# Antibody Fv design against ribonuclease VapC

Target, ribonuclease VapC from Actinomycetota: MTIVLDSWAVLRYLENTEPAATLVADLLDDDRPLMSWINLGEVHYVVRRAHGEDDAMETVRDLRDLIDVRLPDERLVLDAARLKADHPMAYADAFGAALAVAEHATLWTGDPELLVDGSLWRWQDLRHQS

Starting Fv, with heavy and light chains each numbered sequentially: VH: QVQLVQSGAEVKKPGASVKVSCKASGYTHKIHKDHWVRQAPGQGLEWIGYIRALDGSPYYNQKFKNRVTMTRDTSTSTAYMELSRLRSEDTAVYYCARIVWGIDGIEPSGFIWGQGTTLTVSS VL: DIQMTQSPSSLSASVGDRVTITCKASQSLSEGDFSQLNWYQQKPGKAPKLLIYAASNLESGVPSRFSGSGSGTDFTLTISPVQAEDFATYYCQQSRSYPLTFGAGTKLELK

The predicted pose of the binder on its target:
């Protein structure tokens, strides 16, 4: 099973916020999940605001060692734009969802905007232990 | 709610080495740095350096660069600091410490500290 | 290296007083809207305890009588009103750049 992480999931991992932190930690021990560079960019600016640029860049490098981070091509950008048009979500969130659709993967998140019944993307709600 | 538990007190003679351990519990991620700070009796705090958990790369305060070695064991969640060629002025309490990331103000952004390891260097 | 100058080195106060401790950095600690300056309390025989992070943010579980202010190079820790358990040594610490550096400390003593 292929898994996509969004910024919500990664930030909970970094903050040690349960149950998500343990779920993501266990995943990273056994696998190398996918993530959009757009969502890693969100992690960067959150960490930069809280801990400064040097820590933000180090975090990005460390996460790239653990996660297969993907640049979106033109097709993926337009797929994300279609999801953004069709659902009330931030454009950056749409990139995580679009990557999950493109890779036939499950998006791991706890962001309510992405936890949509009947959506085109499969998702796992990290706010719950399963 | 990471807890850092350090090894016990040490007494050493000048010229010897000491290796202090720092074991973390409650830890769930691989992206952190374990810092070492010392405090001589009646004095302030002095930063020694850190080691990155992910790849084991250390970064040392220049003052200690030639006498300190930091390592870690990811399987036991334990960081180590070794200080060589000990002198009487190395007598201090040695702390391990870890920065907990307070993103969105939920968690602190400063150090959480181990209990300290007292090192006495005397002849 | 960023030098941290903390004053006073010691301070006497009574329970109920308002006390102010200052910390000055040799270079700006600002990154964006935040200054990377922490305050710690240390009691004899104990590890330092985080009070304030990012200059003004109160650590969880720390009483609201502690407050931090300042930006750039000039920072202040205020305790008001001082309580019996507040007699301790206080340190500022910058996290803007390596090596991390601490102020020399301020010992708060009962008058």
């Amino acid at each position: 099973m292929t898994i996509v992480l969004d910024s919500w999931a990664v930030l909970r991992y970094l903050e040690n916020t349960e149950p998500a932190a343990t779920l993501v930690a266990d995943l990273l021990d056994d696998d190398r999940p996918l993530m959009s560079w757009i969502n890693l960019g969100e992690v960067h600016y959150v960490v930069r605001r809280a801990h400064g640029e040097d820590d933000a860049m180090e975090t990005v490098r460390d996460l790239r060692d653990l996660i297969d981070v993907r640049l979106p091509d033109e097709r993926l950008v337009l797929d994300a734009a279609r999801l953004k048009a069709d659902h009330p979500m931030a454009y950056a969130d749409a990139f995580g969802a679009a990557l999950a659709v493109a890779e036939h993967a499950t998006l791991w998140t706890g962001d309510p905007e992405l936890l949509v019944d009947g959506s085109l993307w499969r998702w796992q709600d990290l706010r719950h232990q399963s | 709610q990471v807890q850092l538990v350090q090894s016990g007190a040490e007494v050493k003679k000048p010229g010897a080495s000491v290796k202090v351990s720092c074991k973390a519990s409650g830890y769930t991620h691989k992206i952190h740095k374990d810092h070492w700070v010392r405090q001589a009796p009646g004095q302030g705090l002095e930063w020694i350096g850190y080691i990155r958990a992910l790849d084991g790369s250390p970064y040392y305060n220049q003052k200690f660069k030639n006498r300190v070695t930091m390592t870690r064991d990811t399987s036991t969640s334990t960081a180590y600091m070794e200080l060589s060629r000990l002198r009487s002025e190395d007598t201090a309490v040695y702390y391990c410490a870890r920065i907990v990331w307070g993103i969105d103000g939920i968690e602190p952004s400063g150090f959480i500290w181990g209990q300290g390891t007292t090192l006495t260097v005397s002849s | 290296d960023i030098q941290m100058t903390q004053s006073p080195s010691s301070l006497s106060a009574s329970v109920g007083d308002r006390v102010t401790i200052t910390c000055k950095a040799s270079q700006s600690l600002s990154e964006g809207d935040f200054s990377q300056l922490n305050w710690y309390q240390q009691k004899p025989g104990k590890a330092p305890k985080l009070l304030i992070y990012a200059a003004s943010n109160l650590e969880s579980g720390v009483p609201s009588r502690f407050s931090g202010s300042g930006s750039g190079t000039d920072f202040t820790l205020t305790i008001s009103p001082v309580q019996a358990e507040d007699f301790a040594t206080y340190y500022c610490q910058q996290s803007r750049s390596y090596p991390l550096t601490f102020g020399a400390g301020t010992k708060l003593e009962l008058k």

All structures and binding outcomes here are computed predictions, not measurements.

## Heavy-chain loops at the target helices

Adding heavy L54K to the starting design should make binding weaker. Heavy Leu54, in CDR-H2, rests against target Asp62 and Leu66. A lysine might seem a good partner for the aspartate, but the variant cannot be placed reliably on the target, which suggests that nonpolar packing matters more here. The starting design remains the template, the best design so far on which each variant is built.

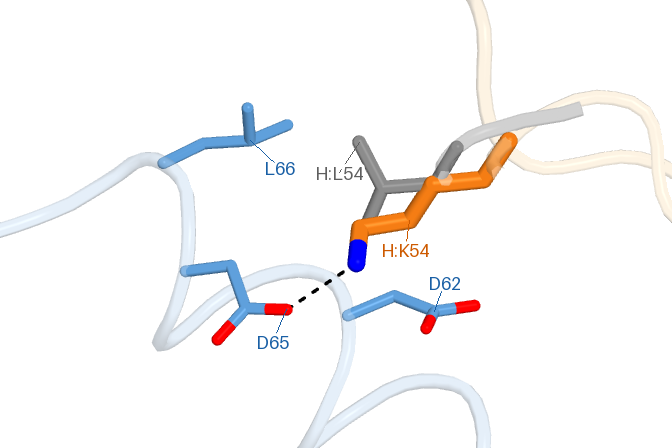
Heavy L54K near target Asp62, Asp65 and Leu66, with the old side chain gray, the new one orange and target residues blue. Only one of the repeated predictions is pictured each time, with dashes for its possible hydrogen bonds; the text follows the consensus of the predictions, so the two can differ.

For heavy K33N+I103Y, the predicted call is sharply reduced binding. Heavy Lys33 in CDR-H1 forms salt bridges with target Asp55 and Glu58, while heavy Ile103 in CDR-H3 only grazes target Glu15. The variant has no dependable binding mode. Removing a positive charge beside an acidic helix is a plausible cause, although the bulky tyrosine could also contribute. Neither replacement is kept.

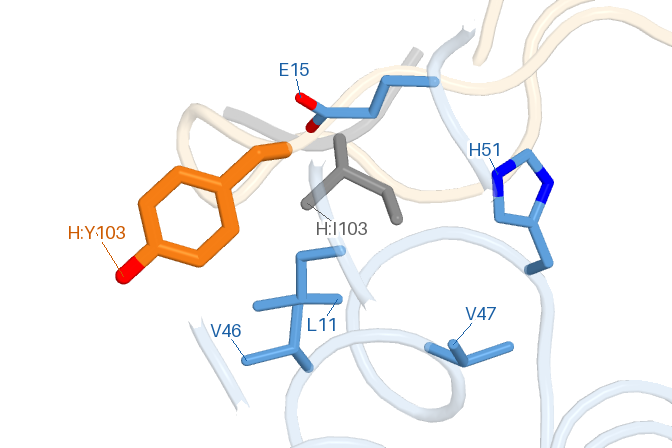
Heavy I103Y laid onto the template's pose, near target Leu11, Glu15, Val46, Val47 and His51.

Heavy I31Y is a large predicted setback. Heavy Ile31 in CDR-H1 nestles among target Tyr13, Leu14, Asp62, Leu63 and Leu66, a mostly hydrophobic patch formed by helices. With tyrosine, the modelled complex becomes uncertain. The patch probably fits a compact aliphatic side chain and lacks room for a long ring with a polar tip, so isoleucine stays.

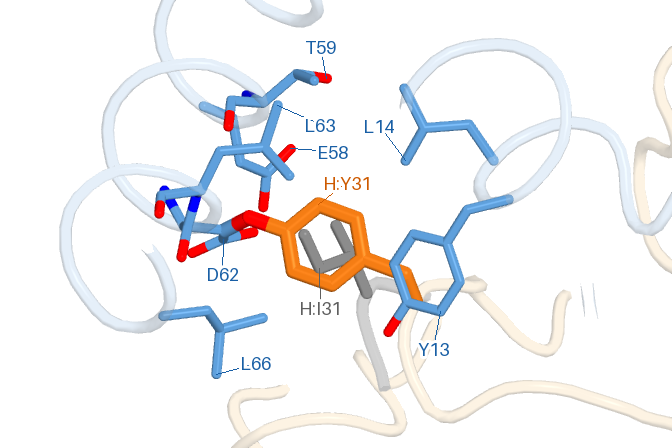
Heavy I31Y among target Tyr13, Leu14, Asp62, Leu63 and Leu66.

For the heavy Y50N+W101V variant, predicted binding deteriorates severely. Heavy Tyr50 in CDR-H2 makes only glancing contact with target Glu58, whereas heavy Trp101 in CDR-H3 lies against target Leu14, Val47 and His51. No trustworthy pose emerges for the variant, and it is dropped. Valine cannot cover the surface that an indole does, making it the likelier cause, but the replacements are not tested separately.

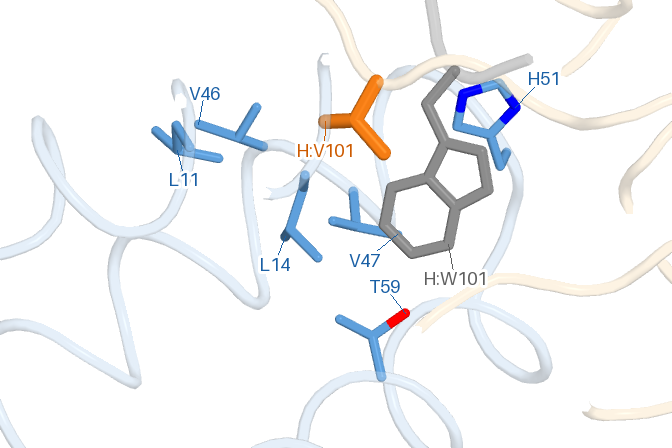
Heavy W101V with target Leu14, Val47, His51 and Thr59.

When it comes to heavy H29N+I106G, modelled binding gets better. Heavy His29 in CDR-H1 packs against target Tyr13 and Leu14 and hydrogen bonds to the Leu14 backbone. Asparagine keeps the Tyr13 packing and bonds to the backbones of both residues, a role that suits its small amide. Heavy position 106 in CDR-H3 has no lasting target contact as either isoleucine or glycine, so any effect there is probably on loop shape.

Elsewhere, heavy Arg52 stops packing against target Glu58, and light Glu31 comes near the like charge of target Glu53. The added hydrogen bond may outweigh these changes, though neither replacement can be credited alone. Both enter the template.

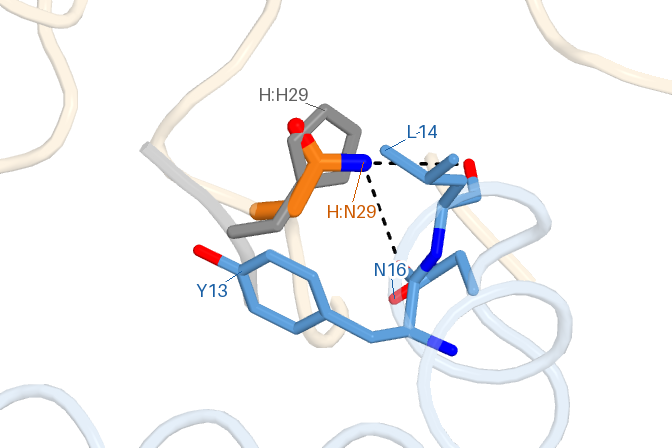
Heavy H29N beside target Tyr13, Leu14 and Asn16.

Adding heavy K33S to the new template should make binding much weaker. Serine is too short to replace the lysine's salt bridges with target Asp55 and Glu58, carries no charge, and leaves the Fv without a well-defined pose. Because this replacement comes alone, it supports the inference that this acidic surface needs a positive partner. Heavy Lys33 is retained.

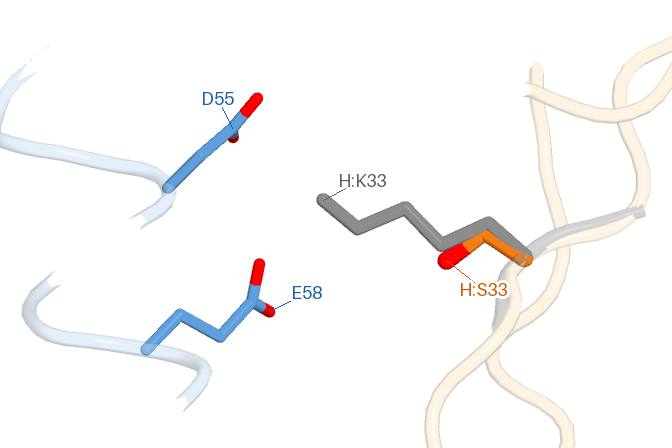
Heavy K33S laid onto the template's pose, facing target Asp55 and Glu58.

## The middle of CDR-H3

The predicted call for heavy D104G is little change in binding. Heavy Asp104 forms a salt bridge with target Arg12 but also sits near the negative charge of target Glu15. Glycine makes no persistent contact. Attraction and repulsion disappear together and may roughly cancel, so a salt bridge is best judged along with its neighbors. The template keeps the aspartate.

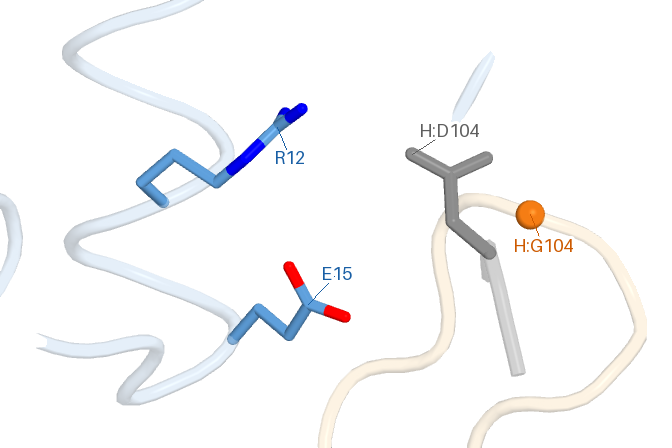
Heavy D104G near target Arg12 and Glu15.

Heavy E107P is a large predicted improvement. Heavy Glu107 has no stable contact with the target, and proline only brushes target Ala50. The more telling changes are nearby: heavy Pro108 now packs against target His51, and light Phe34 against target Ala50. Proline restricts the backbone and may hold CDR-H3 in a shape that fits this end of the target helix.

Light Glu31 also loses its packing and its like-charge approach to target Glu53. Heavy Lys33 gives up its salt bridge to target Asp55 while keeping the one to Glu58. This variant becomes the template.

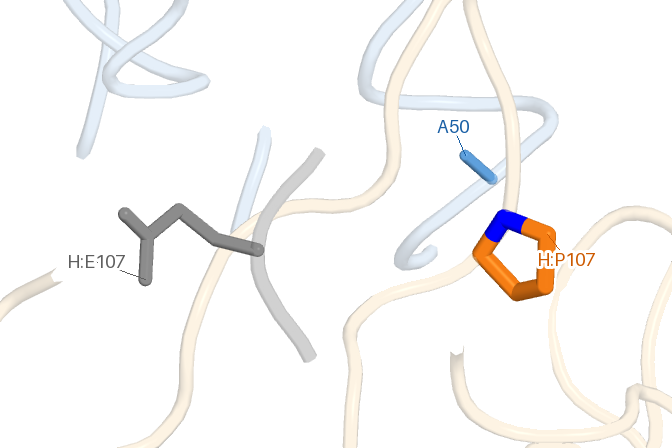
Heavy E107P near target Ala50, with the previous binder laid onto the new pose.

## CDR-L1 and CDR-H3 around target His51

For the light E31L variant, binding to the target is expected to improve. Light Glu31 in CDR-L1 lies against target Gly52, in the loop just past the helix. Leucine keeps that contact and extends it to target His51. The glutamate has no salt bridge here, so a nonpolar side chain probably covers this surface without the cost of stripping water from a charge. Light Leu31 is carried forward.

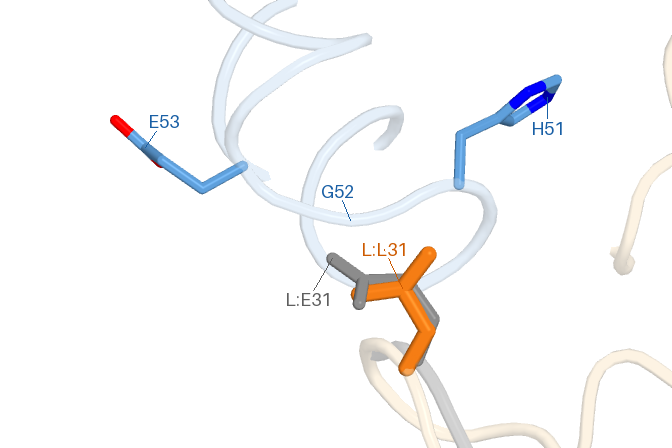
Light E31L beside target His51, Gly52 and Glu53.

With heavy W101N+G105A, computed binding gets worse. In the template, heavy Trp101 spans target Leu14, Glu15, Val47, His51 and Thr59. Asparagine trades all of this for a hydrogen bond to the backbone of target Ala50. Heavy Gly105 lightly touches target Glu15, Val46 and Ala50, and alanine keeps only the touch on Ala50.

The pose also shifts. Heavy Tyr27 moves from target Asn16 to Glu15, and heavy Asn29 lets go of target Tyr13 as heavy Lys30 gains a hydrogen bond to that residue's backbone. The new polar contacts seem not to repay the lost indole packing, although the alanine's share is unknown. The template is unchanged.

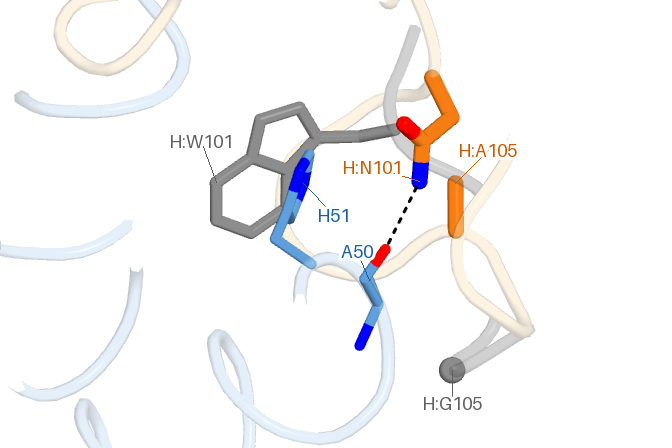
Heavy W101N+G105A near target Ala50 and His51, with the previous binder laid onto the new pose.

Adding heavy W101Y should make binding far weaker. Tyrosine still packs against target Leu14, Glu15, Val47 and His51, and it hydrogen bonds to Thr59 where tryptophan packs. Heavy Lys33 regains its salt bridge to target Asp55, but light Asp33 loses its backbone hydrogen bond and packing with target Arg49. These contacts only partly explain so large a drop. Since the valine and asparagine variants also fare worse, the site probably favors the particular shape of the indole, and tryptophan stays.

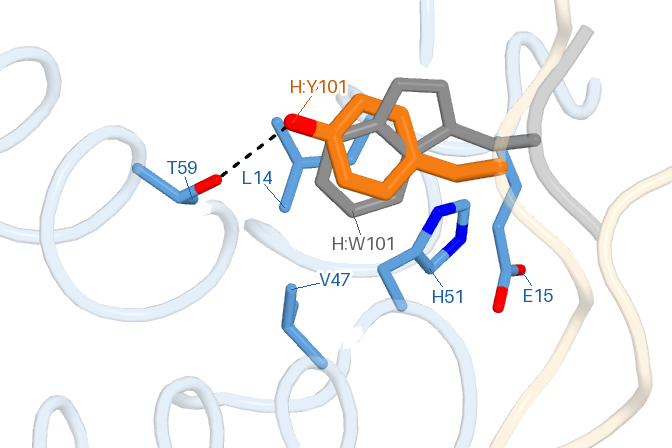
Heavy W101Y among target Leu14, Glu15, Val47, His51 and Thr59.

For heavy G105V + light D33Q, the predicted call is greatly reduced binding. Valine turns the glycine's faint contacts into packing against target Val46. In CDR-L1, however, glutamine merely skims target Arg49, where light Asp33 has both packing and a backbone-to-backbone hydrogen bond. Heavy Trp101 also loses contact with target Thr59. The branched valine may displace CDR-H3, the glutamine may reshape CDR-L1, or both may happen. Neither is adopted.

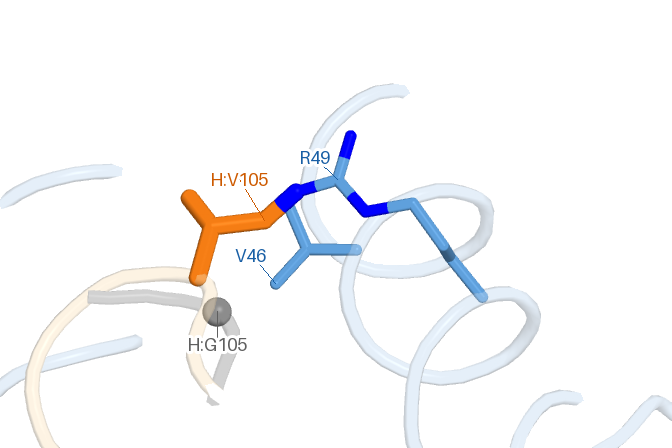
Heavy G105V near target Val46 and Arg49.

## CDR-H1 and the contacts around target Ala50

Heavy Y27D+G102R is a major predicted setback. Heavy Tyr27 in CDR-H1 leans on target Asn16, a loop residue, while the shorter aspartate finds no regular partner. Heavy Gly102 in CDR-H3 grazes target Glu15, but arginine forms no salt bridge there and instead brushes target Ala50 and His51.

The surrounding contacts rearrange. Gains include a hydrogen bond from heavy Asn29 to target Asn16 and packing of heavy Ile103 against target Leu11. Meanwhile, heavy Asp104 loses its backbone hydrogen bond to target Glu15, and light Leu31 comes off target His51. Either lost ring packing or crowding by arginine could be responsible, and the pair is discarded.

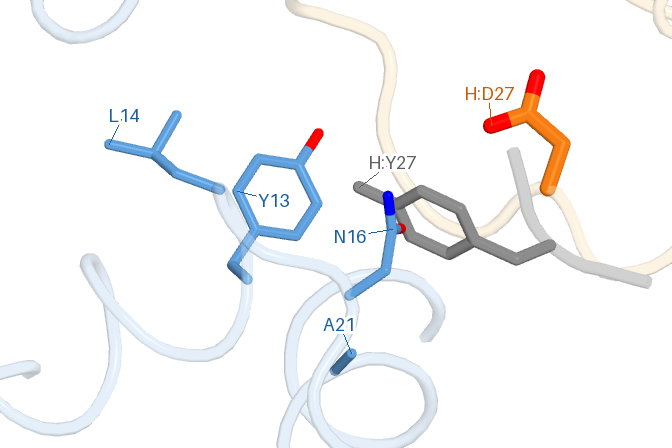
Heavy Y27D near target Tyr13, Leu14, Asn16 and Ala21.

For the light Q36P variant, predicted binding deteriorates sharply. Light Gln36 in CDR-L1 only just reaches target Ala50, and proline has no consistent contact. The losses extend further: light Asp33 no longer bonds to the backbone of target Arg49, and heavy Tyr27 leaves target Asn16. Proline lacks a backbone NH and limits backbone angles, so it probably distorts CDR-L1. The template keeps glutamine.

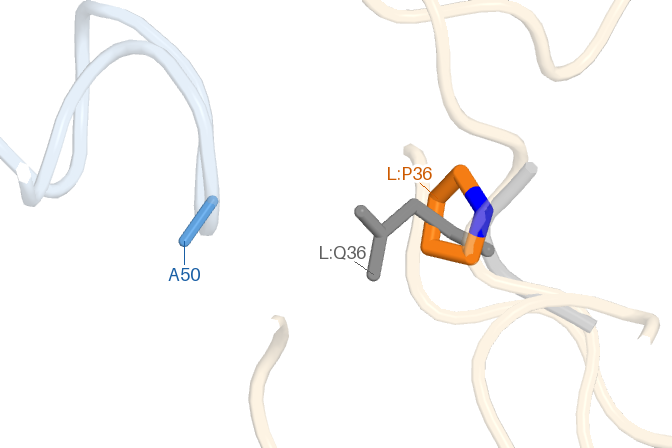
Light Q36P near target Ala50.

When it comes to heavy N29S+P108G, modelled binding gets worse. Serine keeps the packing of heavy Asn29 against target Tyr13 but loses the hydrogen bond to its backbone. In CDR-H3, glycine scarcely reaches target His51, which heavy Pro108 packs against. Light Asp33 also loses its hold on target Arg49, although heavy Lys33 regains target Asp55. A shorter polar side chain and a looser loop are both plausible causes, and neither replacement is kept.

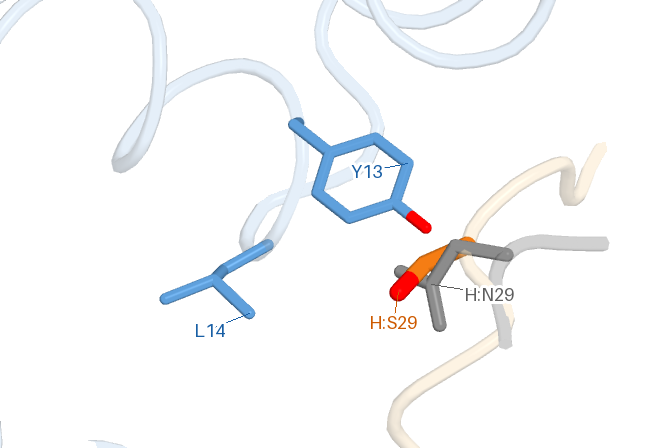
Heavy N29S beside target Tyr13 and Leu14.

## The whole interface

The best design carries heavy H29N+I106G+E107P and light E31L. It is predicted to bind far better than the starting Fv, and its interface is modelled with confidence.

Final Fv: VH: QVQLVQSGAEVKKPGASVKVSCKASGYTNKIHKDHWVRQAPGQGLEWIGYIRALDGSPYYNQKFKNRVTMTRDTSTSTAYMELSRLRSEDTAVYYCARIVWGIDGGPPSGFIWGQGTTLTVSS VL: DIQMTQSPSSLSASVGDRVTITCKASQSLSLGDFSQLNWYQQKPGKAPKLLIYAASNLESGVPSRFSGSGSGTDFTLTISPVQAEDFATYYCQQSRSYPLTFGAGTKLELK

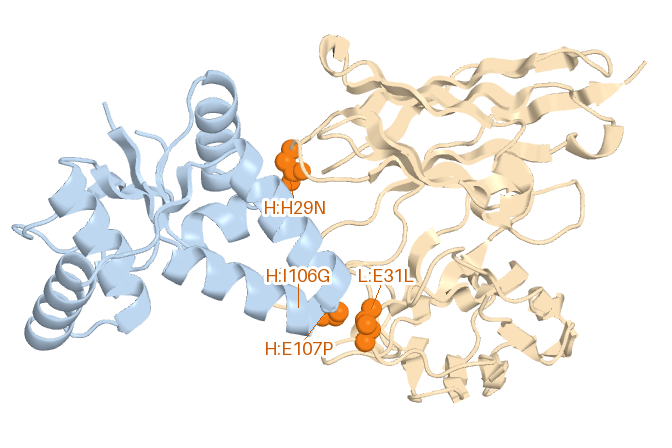
The final complex, with the target pale blue, the binder pale orange and side chains that differ from the start as orange spheres.

The predictions favor a binder with closely fitted hydrophobic side chains. Heavy Ile31 suits the patch around target Tyr13, Leu14, Leu63 and Leu66, with heavy Leu54 alongside at target Asp62 and Leu66. Heavy Trp101 supplies a broad ring reaching from target Leu14 to His51. Around target Ala50 to Gly52, the favored arrangement is a nonpolar light Leu31 and a CDR-H3 with heavy Pro107, which appears to position heavy Pro108.

Among polar contacts, the predictions favor a long, positive side chain at heavy 33 facing target Glu58, while its bridge to target Asp55 appears dispensable. Heavy Arg52 pairs with target Glu58 and Asp62, and heavy Lys30 with target Asp29, though neither is tested by replacement. An amide at heavy 29 seems to suit the backbone of target Tyr13, on the evidence of paired replacements only. The backbone bond from light Asp33 to target Arg49 looks worth preserving, since it disappears in several poorer variants. Heavy 104 tolerates losing its side chain.

The predictions disfavor tyrosine at heavy 31 or 101, lysine at heavy 54, short neutral side chains at heavy 33 and proline at light 36. They also weigh against trading the broad packing of heavy Trp101 for a new hydrogen bond.